Antibody changes at the interface with a phage head-tail adapter

The target was a phage head-tail adapter protein from Lactobacillales, or possibly one domain of it. Its site was a surface of strands and neighbouring loops, where hydrophobic side chains lay among polar and charged ones.

Target sequence: MALSRTGKLNRRIVFKKRDGYETGPNGTKIPKYKPVLNPWFAYKQKFLSEVKGEDAAYKNTVNIVIRQKQREEIQPDWIAEIKGVEYNIMEINPDVENEDFMLLILKAVS

Starting antibody Fv: VH: QVQLQESGPGLVKPSETLSLTCTVSGFPVSSHFWHWVRQAPGKGLEWLGVINGGGRTNYNTPFTSRLTISVDTSKNQFSLKLSSVTAADTAVYYCARKYLGYFDHWGQGTLVTVSS VL: EIVLTQSPDFQSVTPKEKVTITCRASQSVSKRLHWYQQKPDQSPKLLIKHASQSVSGIPSRFSGSGSGTDFTLTINSLEAEDAATYYCQQSNFLLRTFGQGTKLEIK

The predicted pose of the binder on its target:
Amino acid sequence: MALSRTGKLNRRIVFKKRDGYETGPNGTKIPKYKPVLNPWFAYKQKFLSEVKGEDAAYKNTVNIVIRQKQREEIQPDWIAEIKGVEYNIMEINPDVENEDFMLLILKAVS
Amino acid sequence: QVQLQESGPGLVKPSETLSLTCTVSGFPVSSHFWHWVRQAPGKGLEWLGVINGGGRTNYNTPFTSRLTISVDTSKNQFSLKLSSVTAADTAVYYCARKYLGYFDHWGQGTLVTVSS
Amino acid sequence: EIVLTQSPDFQSVTPKEKVTITCRASQSVSKRLHWYQQKPDQSPKLLIKHASQSVSGIPSRFSGSGSGTDFTLTINSLEAEDAATYYCQQSNFLLRTFGQGTKLEIK
Repeated sequence: MALSRTGKLNRRIVFKKRDGYETGPNGTKIPKYKPVLNPWFAYKQKFLSEVKGEDAAYKNTVNIVIRQKQREEIQPDWIAEIKGVEYNIMEINPDVENEDFMLLILKAVS
Repeated sequence: QVQLQESGPGLVKPSETLSLTCTVSGFPVSSHFWHWVRQAPGKGLEWLGVINGGGRTNYNTPFTSRLTISVDTSKNQFSLKLSSVTAADTAVYYCARKYLGYFDHWGQGTLVTVSS
Repeated sequence: EIVLTQSPDFQSVTPKEKVTITCRASQSVSKRLHWYQQKPDQSPKLLIKHASQSVSGIPSRFSGSGSGTDFTLTINSLEAEDAATYYCQQSNFLLRTFGQGTKLEIK
């Protein structure tokens, strides 16, 4: 198993979906998001070319795994948050090493 | 049933902008990963870029300065604009839906010729 | 950028024979490799997903194998209608690279 020996996902991630607008600085409308899921996750190591960041498409991305079974199906237009950093979901794949998990590729909102 | 249909001009002059639209039926454009792929005559498939359900894009490296992909959720469409075209951009252009890493639905493709 | 290299580029084949096509990735893609068939003047059609998983509506003579960097598409008893170009595609990296294609023609 690519995860810890106990099978635990050992970090928290929050998935959020769009929920209207809120008033921002200067009175502008800012998209509001509400939490939908707060599962445990683990980082999945990226391959060397992704780590070197030589291609702009890989810059500011992280690969994570979560359990396949979730209260709701993860939607491509949701936002993820890890330690205050927000991410767009760019890829949702099954984890071929363990069918109880799925792989997500996230790209930081910049 | 999910169906994708490309539309747009079949002829574009050099140095101008190639503009195509993919109309999606049977499924909301906001909920999947939507791609453009092209194929020059007699050549292989070339991936151009993706737009996700939230409007975020990624482009293949050679196209980062010329390519724009956008989505219009009210019309259930996503679009491609490729600027400063040359004869090398002559190709059949496909839109496609990605599901779990693979392309499960493709448009029929539309030939765009770049010629004066 | 990851490179997918297919072999052969072209093969003339006889009906009823077993045909194999390979795809080699320059970096491991785990089992996130998929196979497509494209007949002349048609859109690509998915044949095999995730290296070896079958796709509904695809004849059982098509099968896939491999993991990591080396993948094989097999047509166990070739039919005349299988004359087409075959592509591999990986989904382990954000870039959606395709192999260069393998064209099969009937002898």

Numbering runs sequentially along each chain, and binder residues are marked heavy or light. All structures and outcomes were predicted by computation, and none was measured in an assay.

At the start, heavy Phe33 rested on target Pro76 and the strand from Ile89 to Ile92, while heavy Lys98 and light Arg96 formed salt bridges with target Glu91. Each step was made on, and compared with, the best design so far, called the working design.

1. Heavy S31F/R56W was combined with light S91N. Heavy Ser31 had grazed target Pro76, heavy Arg56 had lain against target Asn88, and the backbone of light Ser91 had hydrogen-bonded to target Asn93. The predicted interaction between the target and this variant suffered, so the starting design was retained. No reliable binding geometry emerged, and the loss could not be assigned to any one change.

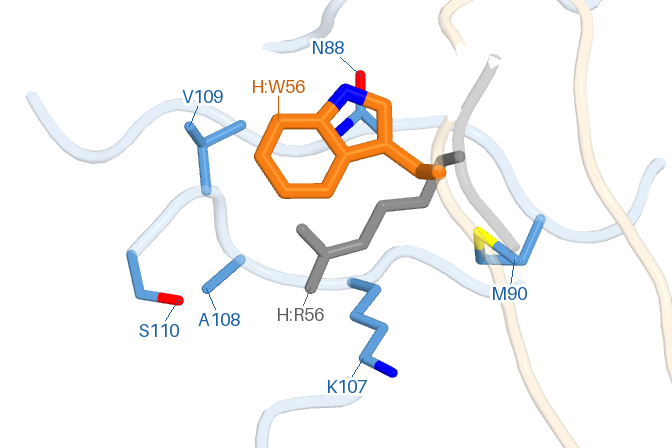
Heavy R56W is shown near target Asn88, Met90 and Val109, with the old side chain in gray, the new one in orange and target residues in blue. In every panel, a dashed line is a polar contact in that particular model; the text goes by what most predictions agree on, which may be fewer bonds.

2. Light R32P replaced a CDR-L1 arginine that had touched target Asn93 and Leu103 and hydrogen-bonded to the backbone of target Pro94. Interaction with the target was predicted to be favoured, and the change was carried forward. Proline kept only the Asn93 contact. Among other adjustments, heavy Asn58 and Thr61 reached target Ala57 and Asp55, respectively, while heavy Gly101 lost its bond to target Asn93. The compact, rigid residue may have let the binder settle differently across the site.

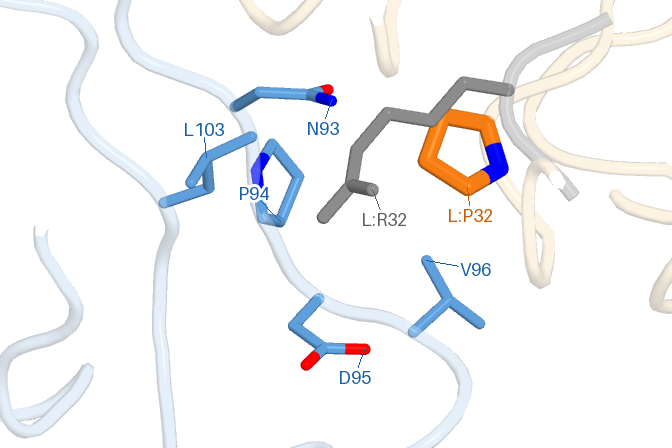
Light R32P is shown with target Asn93, Pro94 and Leu103.

3. Light S91Y altered a CDR-L3 serine that now hydrogen-bonded to target Asn93 through both backbone and side chain. With it, the modelled binder held the target far less firmly, and the change was dropped. The variant could not be placed with confidence. A tyrosine ring was probably too bulky for the space where the small hydroxyl had fitted.

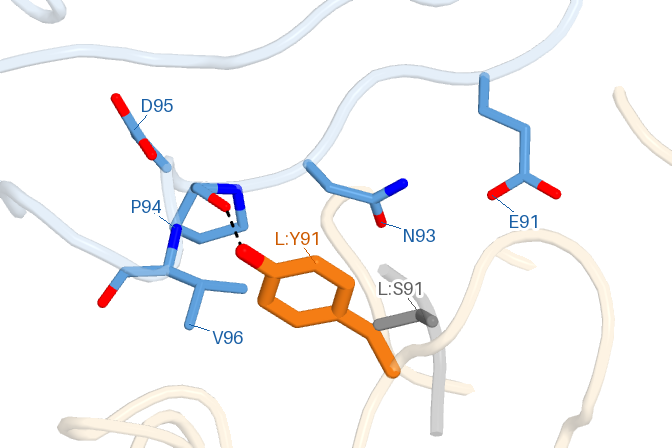
Light S91Y is shown with target Glu91, Asn93 and Pro94.

4. Heavy L100F exchanged the CDR-H3 leucine lying against target Pro94 for an aromatic residue. All told, the variant was predicted to bind more weakly, and leucine stayed. Its contacts were uncertain, though the flat phenyl ring may have matched the proline surface less well in this design.

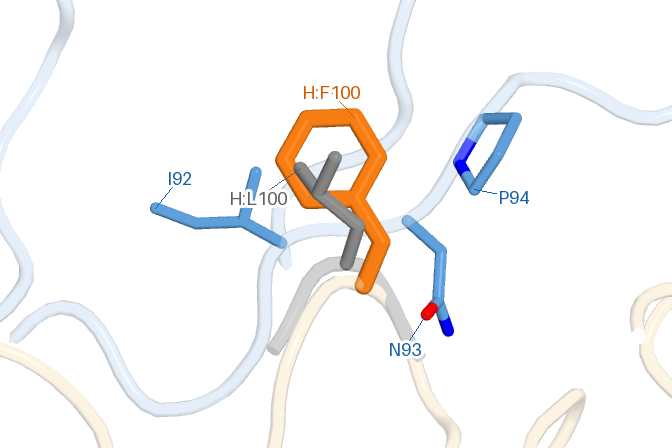
Heavy L100F is shown beside target Ile92, Asn93 and Pro94.

5. Heavy G54K/R56K came with light S91R. In CDR-H2, heavy Gly54 had skimmed target Asp77, while heavy Arg56 had contacted target Asn88, Met90 and Val109 and bonded to the target backbone at Ala108 and Val109. Light Ser91 had bonded to target Asn93. The computed affinity moved sharply downward, and the set was discarded. No dependable structure resulted. Crowding at light position 91 would agree with step 3, but the lysines could also have contributed.

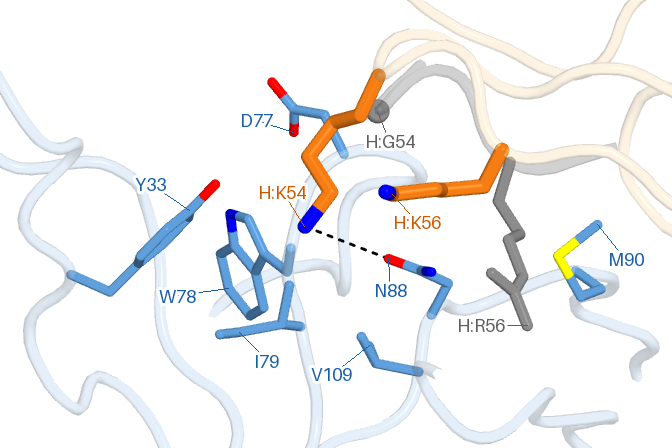
Heavy G54K/R56K is shown with target Asp77, Asn88, Met90 and Val109.

6. Heavy F33P/G53N changed the CDR-H1 phenylalanine covering target Pro76 and Ile89 to Ile92, and a CDR-H2 glycine just reaching target Pro76 and Asp77. When these changes were made, predicted binding went down steeply, and neither was kept. The binder's position was left unresolved. Losing the ring's broad hydrophobic contact was a plausible cause, although neither change was tested alone.

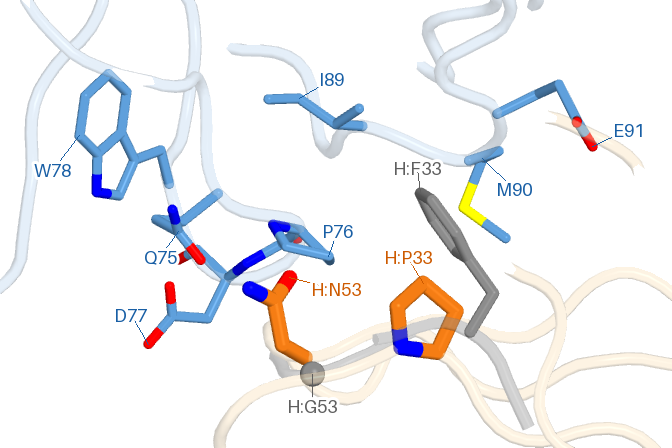
Heavy F33P/G53N is laid onto the earlier design's pose, near target Pro76, Asp77, Ile89 and Met90.

7. Heavy G53I was paired with light S30D. The glycine had brushed target Pro76 and Asp77, and the CDR-L1 serine had hydrogen-bonded to target Glu97. The modelled interaction suffered greatly, and the working design stood. There was no trustworthy complex to inspect. Aspartate may have repelled target Glu97, or isoleucine may have strained a turn suited to glycine.

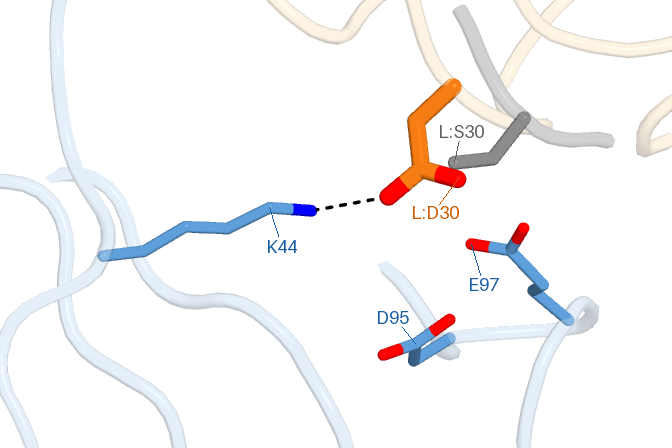
Light S30D is shown with target Lys44, Asp95 and Glu97.

8. Heavy R56G and light R96F removed two arginines. Heavy Arg56 had spanned target Asn88, Met90, Ala108 and Val109, whereas light Arg96, in CDR-L3, no longer had a stable partner. Under this variant, interaction was predicted to be favoured, and both changes entered the working design. The glycine only grazed target Asn88 and Met90, and the phenylalanine lay against target Glu91. Trading an unpaired charge for a packing surface may have helped, but the two effects were not separated.

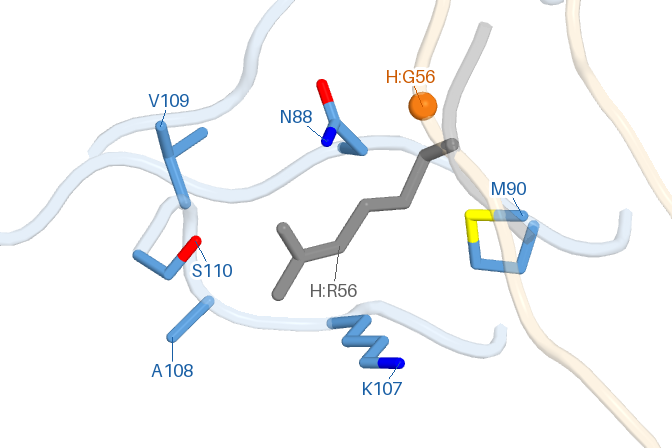
Heavy R56G is shown with target Asn88, Met90, Ala108 and Val109.

9. Heavy L100V accompanied light S91T/N92L. Heavy Leu100 had rested on target Pro94, light Ser91 had bonded to target Asn93, and light Asn92 had lightly met target Lys44, Asn93, Leu103 and Ile105. The binder was predicted to hold the target much less firmly, and the set was dropped. Valine and threonine preserved the old contacts, but leucine no longer reached Lys44 or Asn93. Heavy Thr57 also lost its bond to target Lys107, and light Gln27 left target Phe47. Branched or less polar side chains may have disturbed the wider fit.

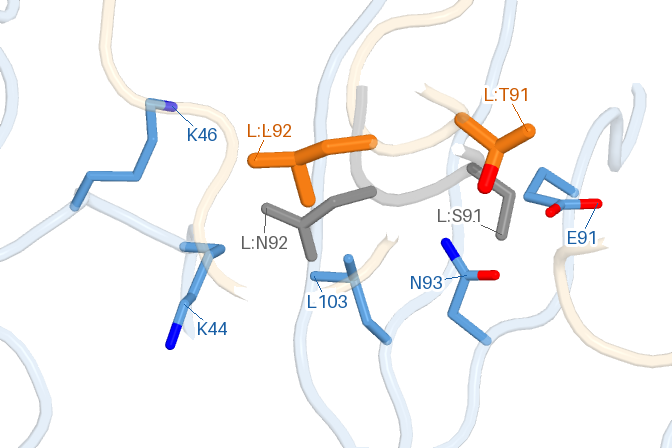
Light S91T/N92L is shown with target Lys44, Asn93 and Leu103.

10. Light Q27N/Q53Y/L94R altered all three light-chain CDRs. Light Gln27 had lain against target Phe47, light Gln53 had skimmed target Val96, and light Leu94 had sat on target Ile105. All told, the variant was expected to bind far more weakly and was set aside. The new arginine made a salt bridge with target Asp55 and hydrogen bonds with target Glu50 and Tyr58, while the other two new residues found no lasting partner. The binder shifted, losing light-chain contacts with target Asn93, Pro94 and Glu97. The new polar bonds apparently did not repay that displacement.

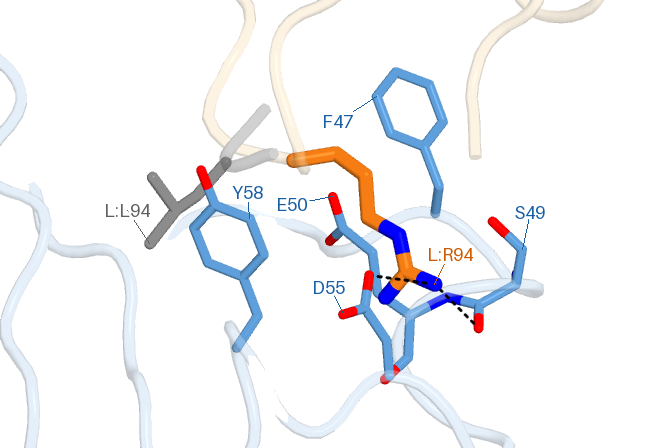
Light L94R is shown near target Glu50, Asp55 and Tyr58, with the old binder laid onto the new pose.

11. Light S30N/L95Y replaced the serine bonded to target Glu97 and a CDR-L3 leucine resting on target Ala57. The predicted affinity moved downward, and neither change was retained. Both new residues only brushed those partners. Heavy Gly101 regained its bond to target Asn93, but light Pro32 lost contact there. The larger side chains seemed to fit less closely than the originals.

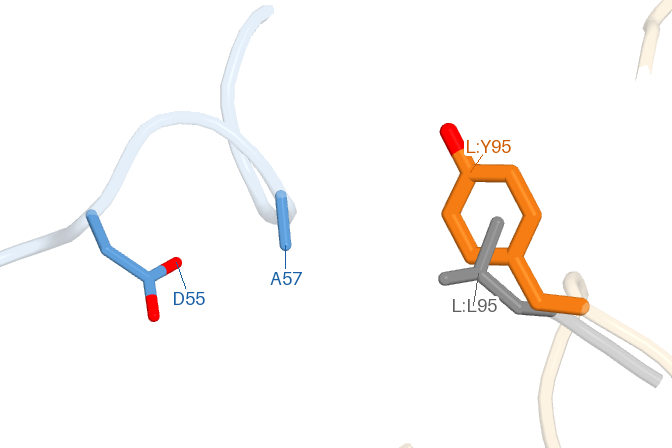
Light L95Y is shown beside target Asp55 and Ala57.

12. Heavy V50T/G56D changed two CDR-H2 residues that had grazed target Met90, the glycine also reaching target Asn88. With this pair, computed binding went down substantially, and the working design was unchanged. Threonine still skimmed Met90, and aspartate met Asn88 and hydrogen-bonded to it. Other contacts formed with target Glu73 and Asp55, but heavy Asn52 lost its bond to the backbone of target Pro76. The cost of stripping water from polar groups beside a methionine may have outweighed the gains.

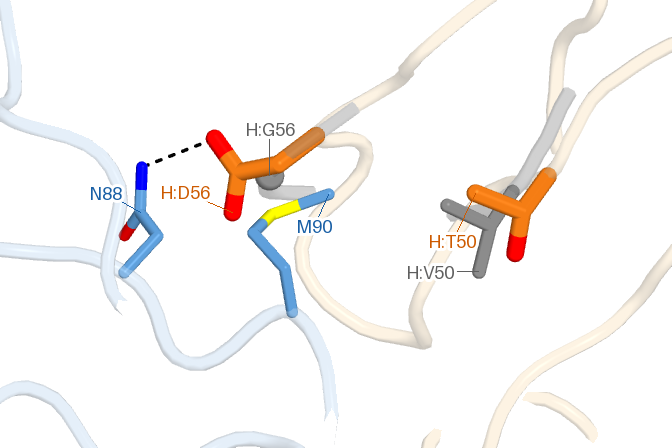
Heavy V50T/G56D is shown with target Asn88 and Met90.

13. Heavy N52D altered the CDR-H2 asparagine that had touched target Pro76 and hydrogen-bonded to the target backbone at Pro76 and Ile89. The predicted interaction suffered severely, so asparagine stayed. No convincing placement was found, but chemistry suggested a reason. An amide can donate hydrogen bonds to backbone carbonyls, whereas a carboxylate of nearly the same shape cannot.

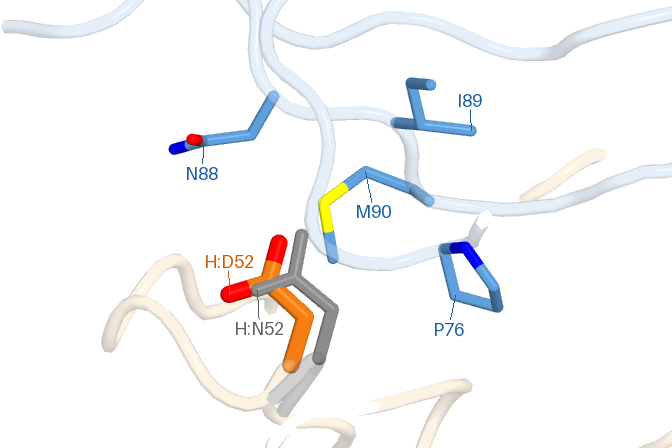
Heavy N52D is laid onto the earlier design's pose, beside target Pro76, Asn88, Ile89 and Met90.

14. Heavy P28S/N58F was joined by light A51V. Heavy Asn58, in CDR-H2, had touched and hydrogen-bonded to target Lys107, while heavy Pro28 and light Ala51 had no consistent contact. Interaction was predicted to be favoured, and all three changes were carried forward. The phenylalanine spread over target Ala57, Thr61 and Lys107, and light Gln53 settled against target Val96. The ring's wider packing was the likeliest explanation, though the serine and valine, still without partners, could have acted indirectly.

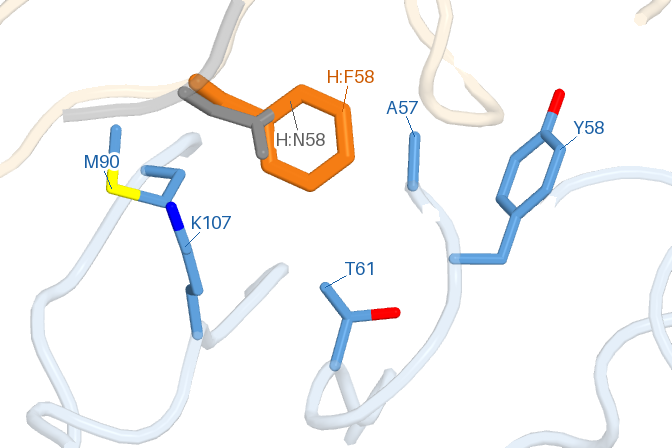
Heavy N58F is shown with target Ala57, Thr61 and Lys107.

15. Heavy F33L/F58H/L100Y changed three packing residues. Heavy Phe33 had covered target Pro76 and Ile89 to Ile92, heavy Phe58 had met target Ala57, Thr61 and Lys107, and heavy Leu100 had touched target Pro94. The modelled binder held the target about as firmly, and the working design stood. Leucine lost Ile89 and Ile92, histidine gave up Thr61 but bonded to Lys107 and the Ala57 backbone, and tyrosine kept Pro94 while reaching target Ile92 and bonding to target Glu73. Gains may have offset losses. The Glu73 bond might also distinguish tyrosine from the phenylalanine of step 4, which had no hydroxyl.

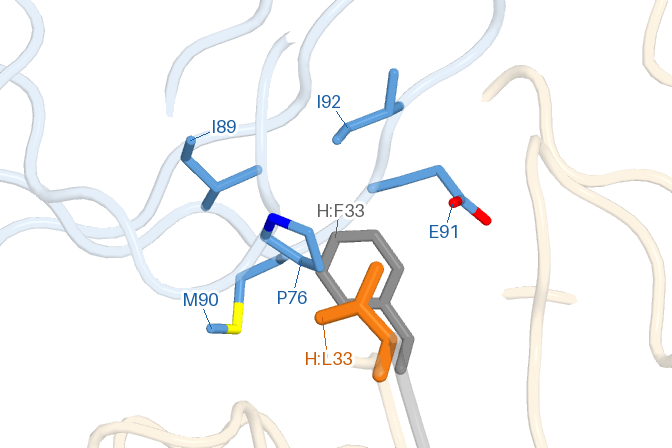
Heavy F33L is shown with target Pro76 and Ile89 to Ile92.

16. Heavy H32Y replaced a CDR-H1 histidine in marginal contact with target Pro76. All told, the variant was predicted to bind much the same, and it was not adopted. Tyrosine also only brushed Pro76, suggesting that neither ring contributed much at this edge.

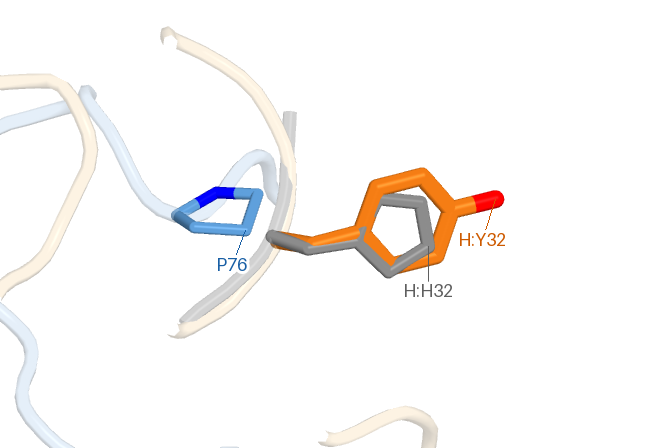
Heavy H32Y is shown beside target Pro76.

The best design was that of step 14, carrying heavy P28S/R56G/N58F and light R32P/A51V/R96F. It was predicted to bind far better than the start, with moderate confidence in the modelled interface.

Final design: VH: QVQLQESGPGLVKPSETLSLTCTVSGFSVSSHFWHWVRQAPGKGLEWLGVINGGGGTFYNTPFTSRLTISVDTSKNQFSLKLSSVTAADTAVYYCARKYLGYFDHWGQGTLVTVSS VL: EIVLTQSPDFQSVTPKEKVTITCRASQSVSKPLHWYQQKPDQSPKLLIKHVSQSVSGIPSRFSGSGSGTDFTLTINSLEAEDAATYYCQQSNFLLFTFGQGTKLEIK

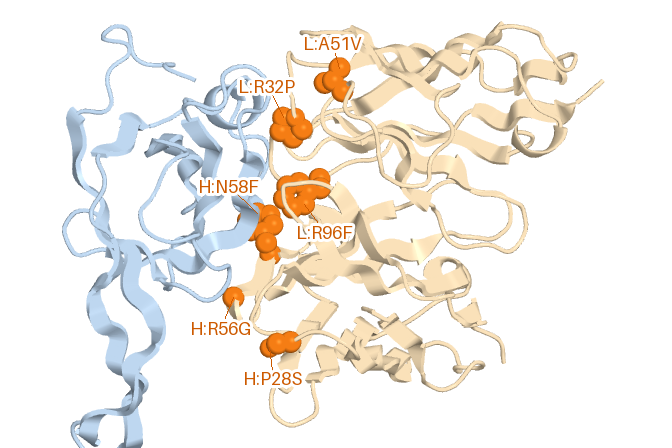
The whole final complex is shown with the target in pale blue, the binder in pale orange and the side chains that differ from the start as orange spheres.

The predictions favoured a binder that covered the target strand around Ile89 to Asn93 with hydrophobic side chains and a few well-placed polar groups. Single changes supported an amide at heavy 52 for the target backbone, a small serine at light 91 beside target Asn93, proline over arginine at light 32, and leucine over phenylalanine at heavy 100 against target Pro94. Grouped changes pointed, less certainly, to glycine at heavy 56, phenylalanine at heavy 58 against target Ala57 and Lys107, and phenylalanine at light 96 against target Glu91 and Ile105.

The final interface also rested on heavy Phe33 across the strand, light Leu94 on target Ile105, and the salt bridge from heavy Lys98, which was never varied, to target Glu91. Leucine, histidine and tyrosine at heavy 33, 58 and 100 were tolerated as a set.

The predictions argued most directly against a carboxylate at heavy 52 and bulk at light 91. They also disfavoured combinations that put proline at heavy 33, enlarged heavy Gly53 or Gly54, added aspartate at heavy 56 or light 30, or placed arginine at light 94. New hydrogen bonds or salt bridges did not by themselves ensure better predicted binding, particularly where established contacts gave way.